Student: A glutamate stands out among the leucines of one helix in our target, the bacterial FAD assembly factor SdhE. Both chains are numbered sequentially, without antibody numbering.

Target: MCPMTDVDKNKLRWRSRRGLLELDLLLVNFVDDGFDELSPNQQGHYRRLLEEEDPDLLSWFSRSTVAEDPDFQALVEHILLRVQP

Starting nanobody: QVQLVESGGSLVQPGGSLRLSCAASGRNLSLYRIGWFRQAPGKEREFVAAIRWVDGTTNYADSAKGRFTLSRDNTKNTVYLQMNSLKPDDTAVYYCAAWLILLLVLPADNDAYWGQGTQVTVSS

Backbone model:
Amino acid sequence: MCPMTDVDKNKLRWRSRRGLLELDLLLVNFVDDGFDELSPNQQGHYRRLLEEEDPDLLSWFSRSTVAEDPDFQALVEHILLRVQP
Amino acid sequence: QVQLVESGGSLVQPGGSLRLSCAASGRNLSLYRIGWFRQAPGKEREFVAAIRWVDGTTNYADSAKGRFTLSRDNTKNTVYLQMNSLKPDDTAVYYCAAWLILLLVLPADNDAYWGQGTQVTVSS
Repeated sequence: MCPMTDVDKNKLRWRSRRGLLELDLLLVNFVDDGFDELSPNQQGHYRRLLEEEDPDLLSWFSRSTVAEDPDFQALVEHILLRVQP
Repeated sequence: QVQLVESGGSLVQPGGSLRLSCAASGRNLSLYRIGWFRQAPGKEREFVAAIRWVDGTTNYADSAKGRFTLSRDNTKNTVYLQMNSLKPDDTAVYYCAAWLILLLVLPADNDAYWGQGTQVTVSS
């Protein structure tokens, strides 16, 4: 499990920008402030999460639906808990 | 971790004006809408107006359109609600709230940070 380089973090930030303002603000903020605190296993789950389609991501992060993959849903909740009561 | 402190509520006569302030503190305000709800005695809390911190986009309830103006001061992290042409029906406790711009519906109590409220009374 390798430490993340500045190049890798910049690539992750780029991939986190979906072109949807609401998601972009949340996910880029998380990459900057929260990603490094995840375990390597959780970091891998985040990378897989970014392969999902924008409508699904928006639906999960807006709490319109719950992700069926428990690793994804745990991350969604973790990311939201950092910024909600 | 957003804290909100309202001020400016007072007694005013019908037709008068009042400006409410909501001072916000916390990280990443760009993630939030900040807005106003109000609750009159015996009534459910209702939405009044909100502003997206990131770009200043506003929206208003029908009861507020044309009479109320929402603005912000980025240097003070403060949102202002300018209320004109006040009517007795505007009497309420006004609450400032902050919730994620991702939230597609108005927030439930647990989905927003709330201030303690400021009383506005419109009476002769």

Tutor: That is the target's Glu22, which starts out paired with the binder's Arg52. Every structure and binding change here is a computed prediction, never a measurement. Each variant is compared with the reference, the best design so far.

Student: What about L104P? Leu104, in CDR3, only grazes the target's Ser62 and Ser64.

Tutor: It is a predicted gain and becomes the reference. Proline makes no lasting contact, but binder Ile101 now meets target Leu21, and binder Leu102 reaches Phe61 and Ser62, although the Arg52 salt bridge drops out. Proline may help by shaping the loop.

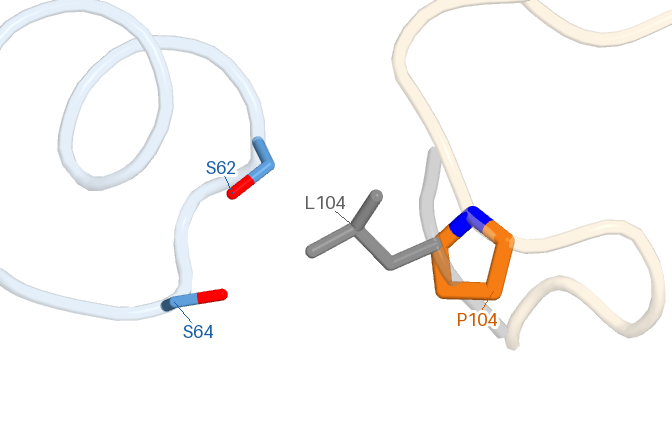
L104P beside target Ser62 and Ser64, with the old side chain gray, the new one orange and target residues blue. Throughout, dashed lines are the polar contacts of just the one model drawn; some don't hold up in repeat predictions, and the text doesn't count them.

Student: And R52H in CDR2, where arginine now just brushes the target's Leu21?

Tutor: That is predicted to diminish binding. Histidine brushes Leu21 too, but binder Asn28 and Leu31 lose target Asn29, and Val54 loses target Leu25. The replacement may disturb how neighboring loops sit.

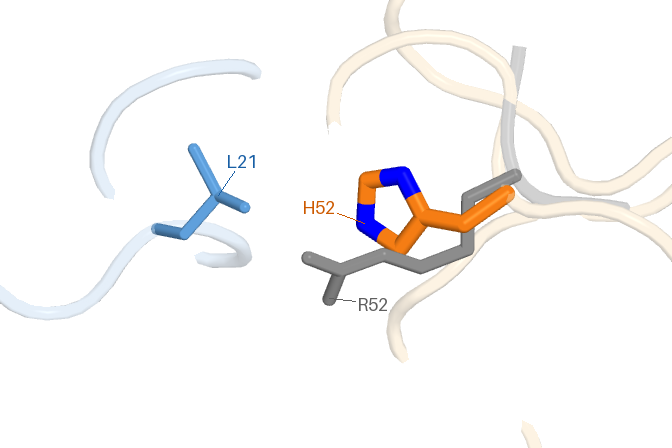
R52H beside target Leu21.

Student: D111K reverses a CDR3 charge. Asp111 lightly touches the target's Arg63, Gln84 and Pro85.

Tutor: The reversal is predicted to be beneficial, so it carries forward. Lysine lies against Arg63, bringing two positive charges close. Its long hydrocarbon stem may compensate, but the contacts don't really explain the gain.

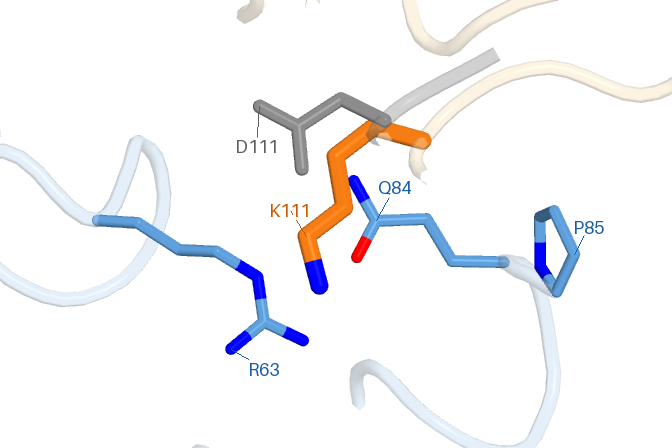
D111K with target Arg63, Gln84 and Pro85.

Student: What does L31F do? In CDR1, Leu31 rests against the target's Leu25, Asn29 and Val83.

Tutor: It brings a large predicted loss, with no reliable placement for the nanobody. The ring is probably too bulky for that space.

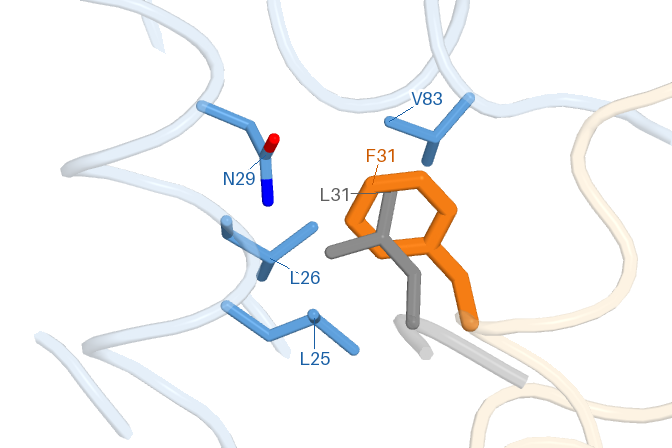
L31F with target Leu25, Leu26, Asn29 and Val83.

Student: Suppose S30N, R33T, L100I and P107S come together. Ser30 grazes the target's Leu25, Leu100 lies against its Val83 and Gln84, and Arg33 and Pro107 have no steady partners.

Tutor: The set is predicted to boost binding and becomes the reference. Asn30 and Ile100 keep the same partners, while Thr33 and Ser107 still have none. Binder Leu102 gains target Leu23, and Ile101 loses target Leu21. No single change can take the credit.

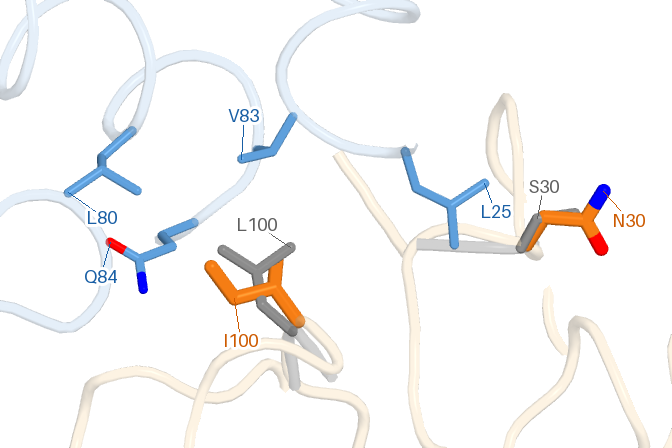
L100I and S30N with target Leu25, Leu80, Val83 and Gln84.

Student: How about I101R? This CDR3 isoleucine sits against the target's Glu22 and Leu25.

Tutor: It is predicted to be strongly deleterious, and the binding arrangement becomes uncertain. Arginine might seem a match for Glu22, but the spot probably needs a compact hydrophobic group against Leu25.

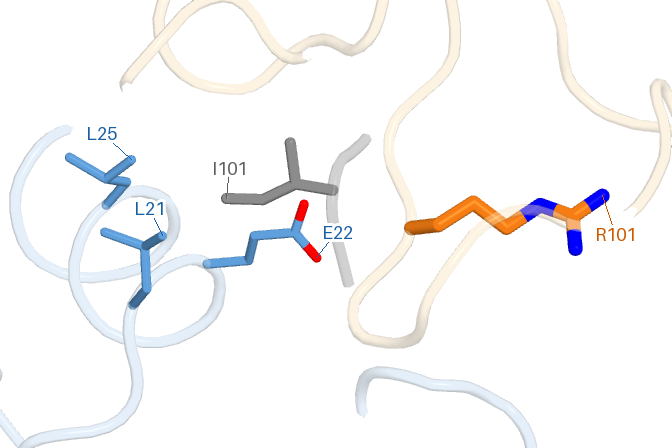
I101R with target Leu21, Glu22 and Leu25.

Student: Take N28P, N30E, L31E and L103I. Asn28 hydrogen-bonds to the target's Asn29, Asn30 skims Leu25, Leu31 meets Leu25, Asn29 and Val83, and Leu103 touches Ser62.

Tutor: Together they give a large predicted loss and no trustworthy complex. Proline lacks the side-chain amide for that hydrogen bond, and Glu31 would put charge on a greasy patch. Either could contribute.

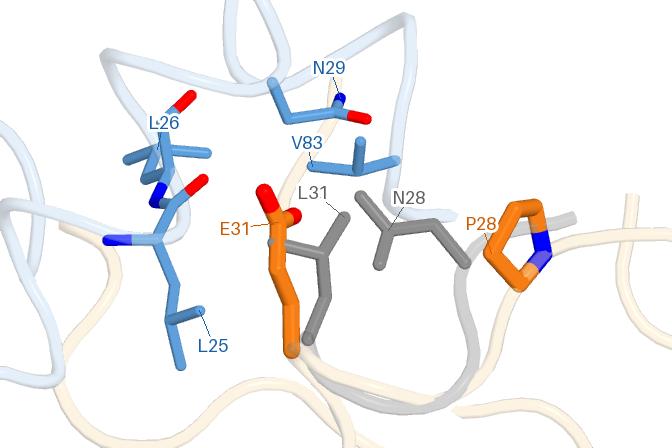
L31E and N28P, laid onto the earlier design's pose, with target Leu25, Leu26, Asn29 and Val83.

Student: And N30S, L31Q, Y32K and I101T? Tyr32 hydrogen-bonds to the backbone of the target's Val83, while Asn30, Leu31 and Ile101 all touch its Leu25 to some degree.

Tutor: Predicted binding falls sharply, and the nanobody's position is unresolved. Making two hydrophobic contacts polar while removing the tyrosine is plausibly costly, though the effects can't be separated.

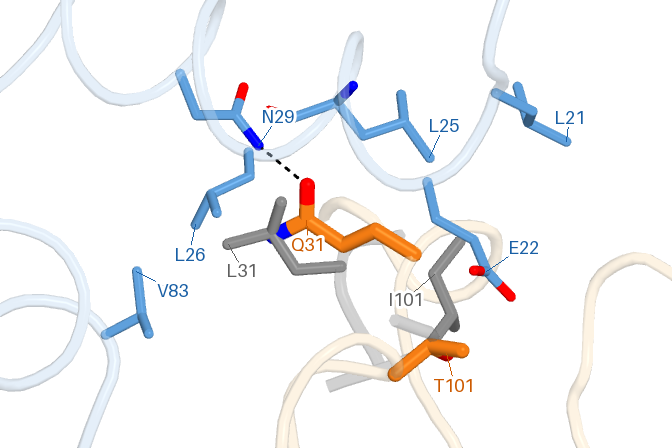
L31Q and I101T with target Leu21, Glu22, Leu25, Leu26, Asn29 and Val83.

Student: What happens with Y113K? Tyr113, ending CDR3, covers the target's Gln84 and Pro85.

Tutor: That is a predicted loss. Lysine keeps only Pro85. Binder Val2 and Tyr32 gain Pro85, and Leu103 gains Arg63, but binder Arg27 loses a salt bridge to target Asp33, and Leu102 loses Leu23. A flat ring probably covers this loop better.

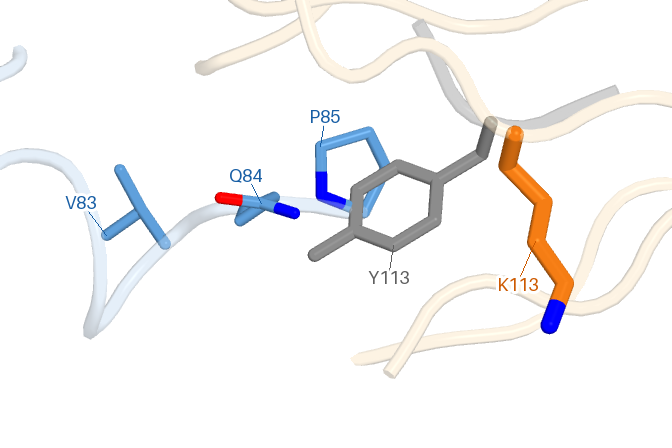
Y113K with target Val83, Gln84 and Pro85.

Student: L102F enlarges a CDR3 residue that touches the target's Glu22, Leu23, Phe61 and Ser62.

Tutor: It is predicted to diminish binding greatly. Yet phenylalanine keeps those partners and adds Leu26 and Leu58. Binder Asn28 also gains a hydrogen bond to Asp33 and Val54 reaches Leu21, while Leu103 leaves Ser62. Crowding is possible, but the contacts don't explain so large a drop.

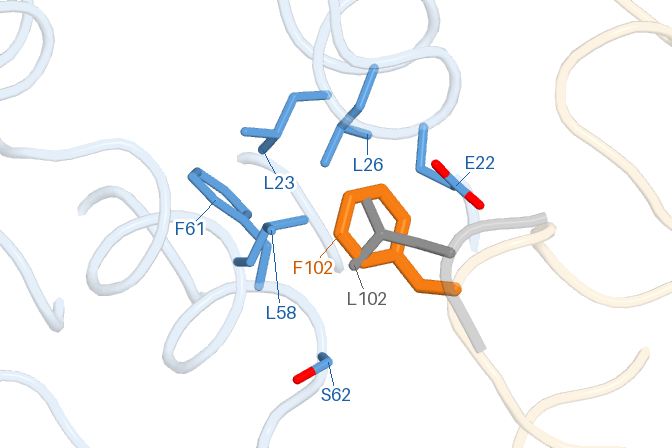
L102F with target Glu22, Leu23, Leu26, Leu58, Phe61 and Ser62.

Student: What of R52P? In the current reference, Arg52 again forms a salt bridge with the target's Glu22.

Tutor: The predicted loss is large. Proline holds no steady contact, and the nanobody shifts on the target. Losing the charge pair and constraining the backbone may both matter.

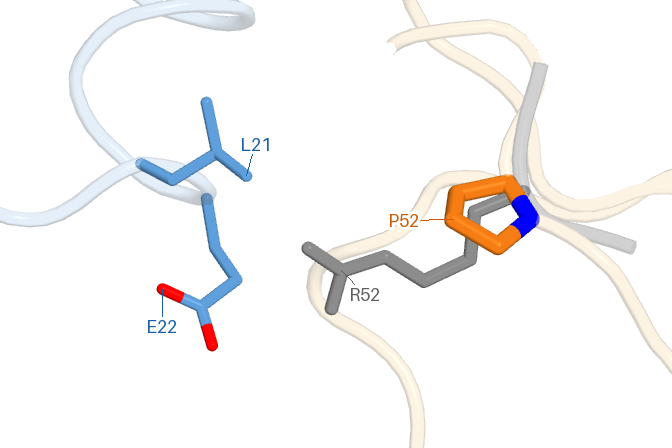
R52P with target Leu21 and Glu22.

Student: Consider I100L, V105P, S107R and K111L, all in CDR3. Ile100 contacts the target's Val83 and Gln84, Lys111 is near its Arg63, and the other two lack stable partners.

Tutor: The combination is predicted to be very deleterious, leaving no dependable binding mode. Leu100 worked in earlier references, so suspicion falls more on the others, perhaps through altered loop shape.

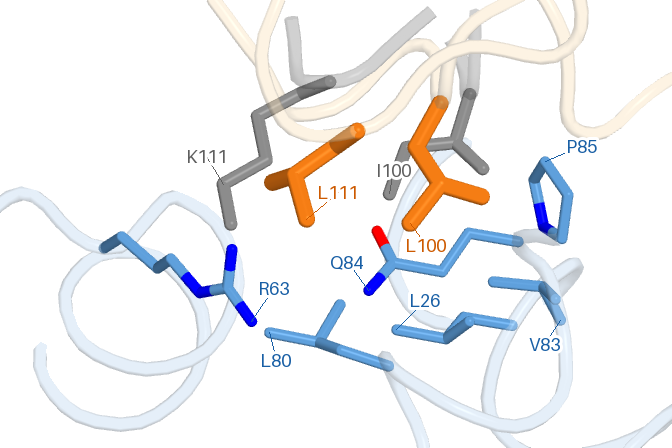
K111L and I100L with target Leu26, Arg63, Leu80, Val83, Gln84 and Pro85.

Student: L31V, R52K, V54T and Y113F are all conservative. On the target, Leu31 touches Leu25, Asn29 and Val83, Arg52 pairs with Glu22, Val54 meets Leu25, and Tyr113 covers Gln84 and Pro85.

Tutor: They add up to a large predicted loss. Lys52, Thr54 and Phe113 keep their partners, and Phe113 adds Val83, which Val31 no longer reaches. Binder Asn28 moves its hydrogen bond to Asp33, Asn30 bonds to Asn29, and the Arg27 salt bridge disappears. Shortening residue 31 may contribute, but it isn't isolated here.

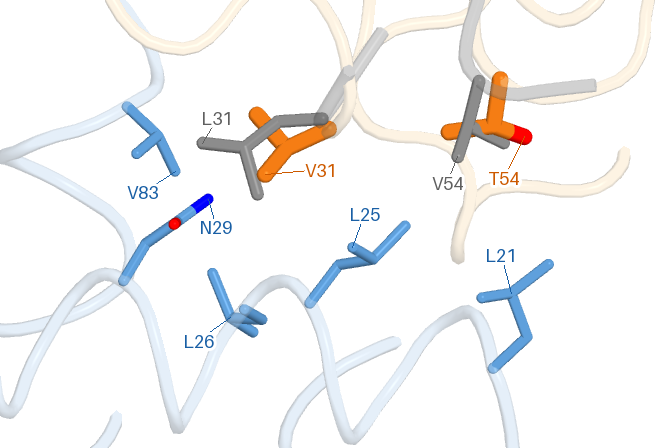
L31V and V54T with target Leu21, Leu25, Leu26, Asn29 and Val83.

Student: How do R27Q, I101L, K111S and A112Y fare? Arg27 pairs with the target's Asp33 near Arg82, Ile101 meets Glu22 and Leu25, Lys111 neighbors Arg63, and Ala112 grazes Pro85.

Tutor: Predicted binding drops steeply, and no convincing complex emerges. Glutamine cannot form the salt bridge and tyrosine adds considerable bulk, but the cause remains open.

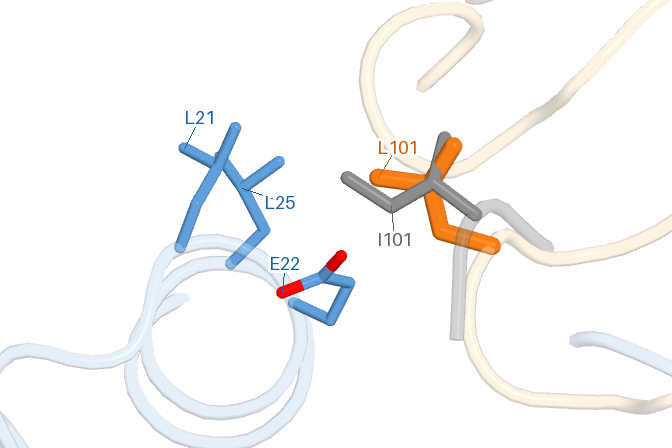
I101L with target Leu21, Glu22 and Leu25.

Student: And Y113R, replacing the ring over the target's Gln84 and Pro85?

Tutor: Arginine is predicted to be deleterious. Like lysine, it retains only Pro85, which binder Val2 and Tyr32 also reach, while Leu102 loses Leu23. Long, charged chains seem poor substitutes for the ring.

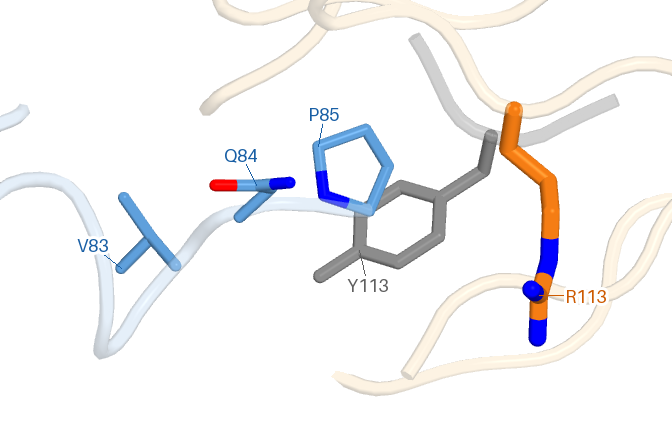
Y113R with target Val83, Gln84 and Pro85.

Student: What about L31V alone, trimming the leucine that meets the target's Leu25, Asn29 and Val83?

Tutor: It gives a large predicted loss, and the docking becomes unreliable. With both smaller valine and larger phenylalanine faring badly, the site appears to need leucine's size and shape.

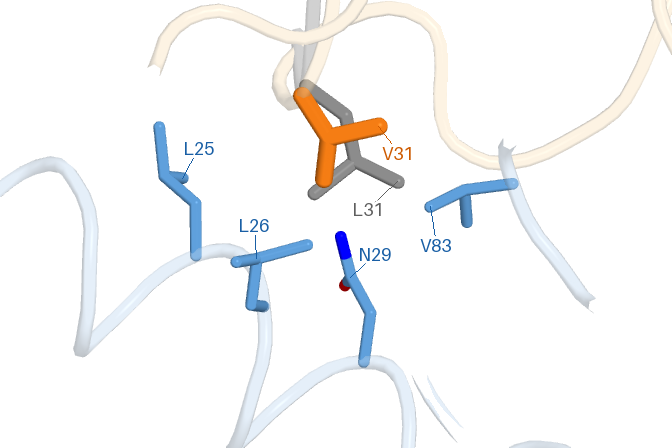
L31V with target Leu25, Leu26, Asn29 and Val83.

Student: Which design comes out best?

Tutor: The one carrying S30N, R33T, L100I, L104P, P107S and D111K. It has a confidently modelled interface and is predicted to bind far better than the start.

Final nanobody: QVQLVESGGSLVQPGGSLRLSCAASGRNLNLYTIGWFRQAPGKEREFVAAIRWVDGTTNYADSAKGRFTLSRDNTKNTVYLQMNSLKPDDTAVYYCAAWIILLPVLSADNKAYWGQGTQVTVSS

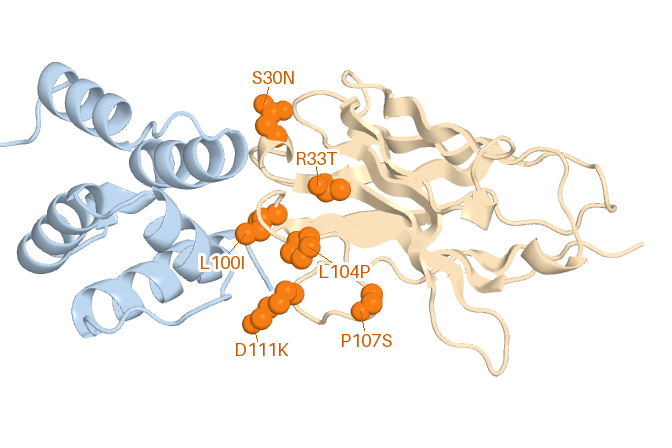
The final complex, target pale blue and binder pale orange, with side chains that differ from the start as orange spheres.

Student: So what does this target want?

Tutor: The predictions favor closely fitted aliphatic side chains: binder Leu31 against target Leu25 and Val83, Ile101 against Glu22 and Leu25, and Leu102 by Leu23 and Phe61. Around them, they favor Arg52 facing Glu22, a ring at 113 over Gln84 and Pro85, Pro104 within CDR3, and lysine over aspartate at 111. The binder's Arg27, Asn28 and Tyr32 supply polar links to target Asp33, Asn29 and Val83, while Val54 and Ile100 extend the packing, though none is changed alone.

The predictions argue against aromatic bulk at 31 or 102, valine at 31, positive charge at 101 or 113, and histidine or proline at 52.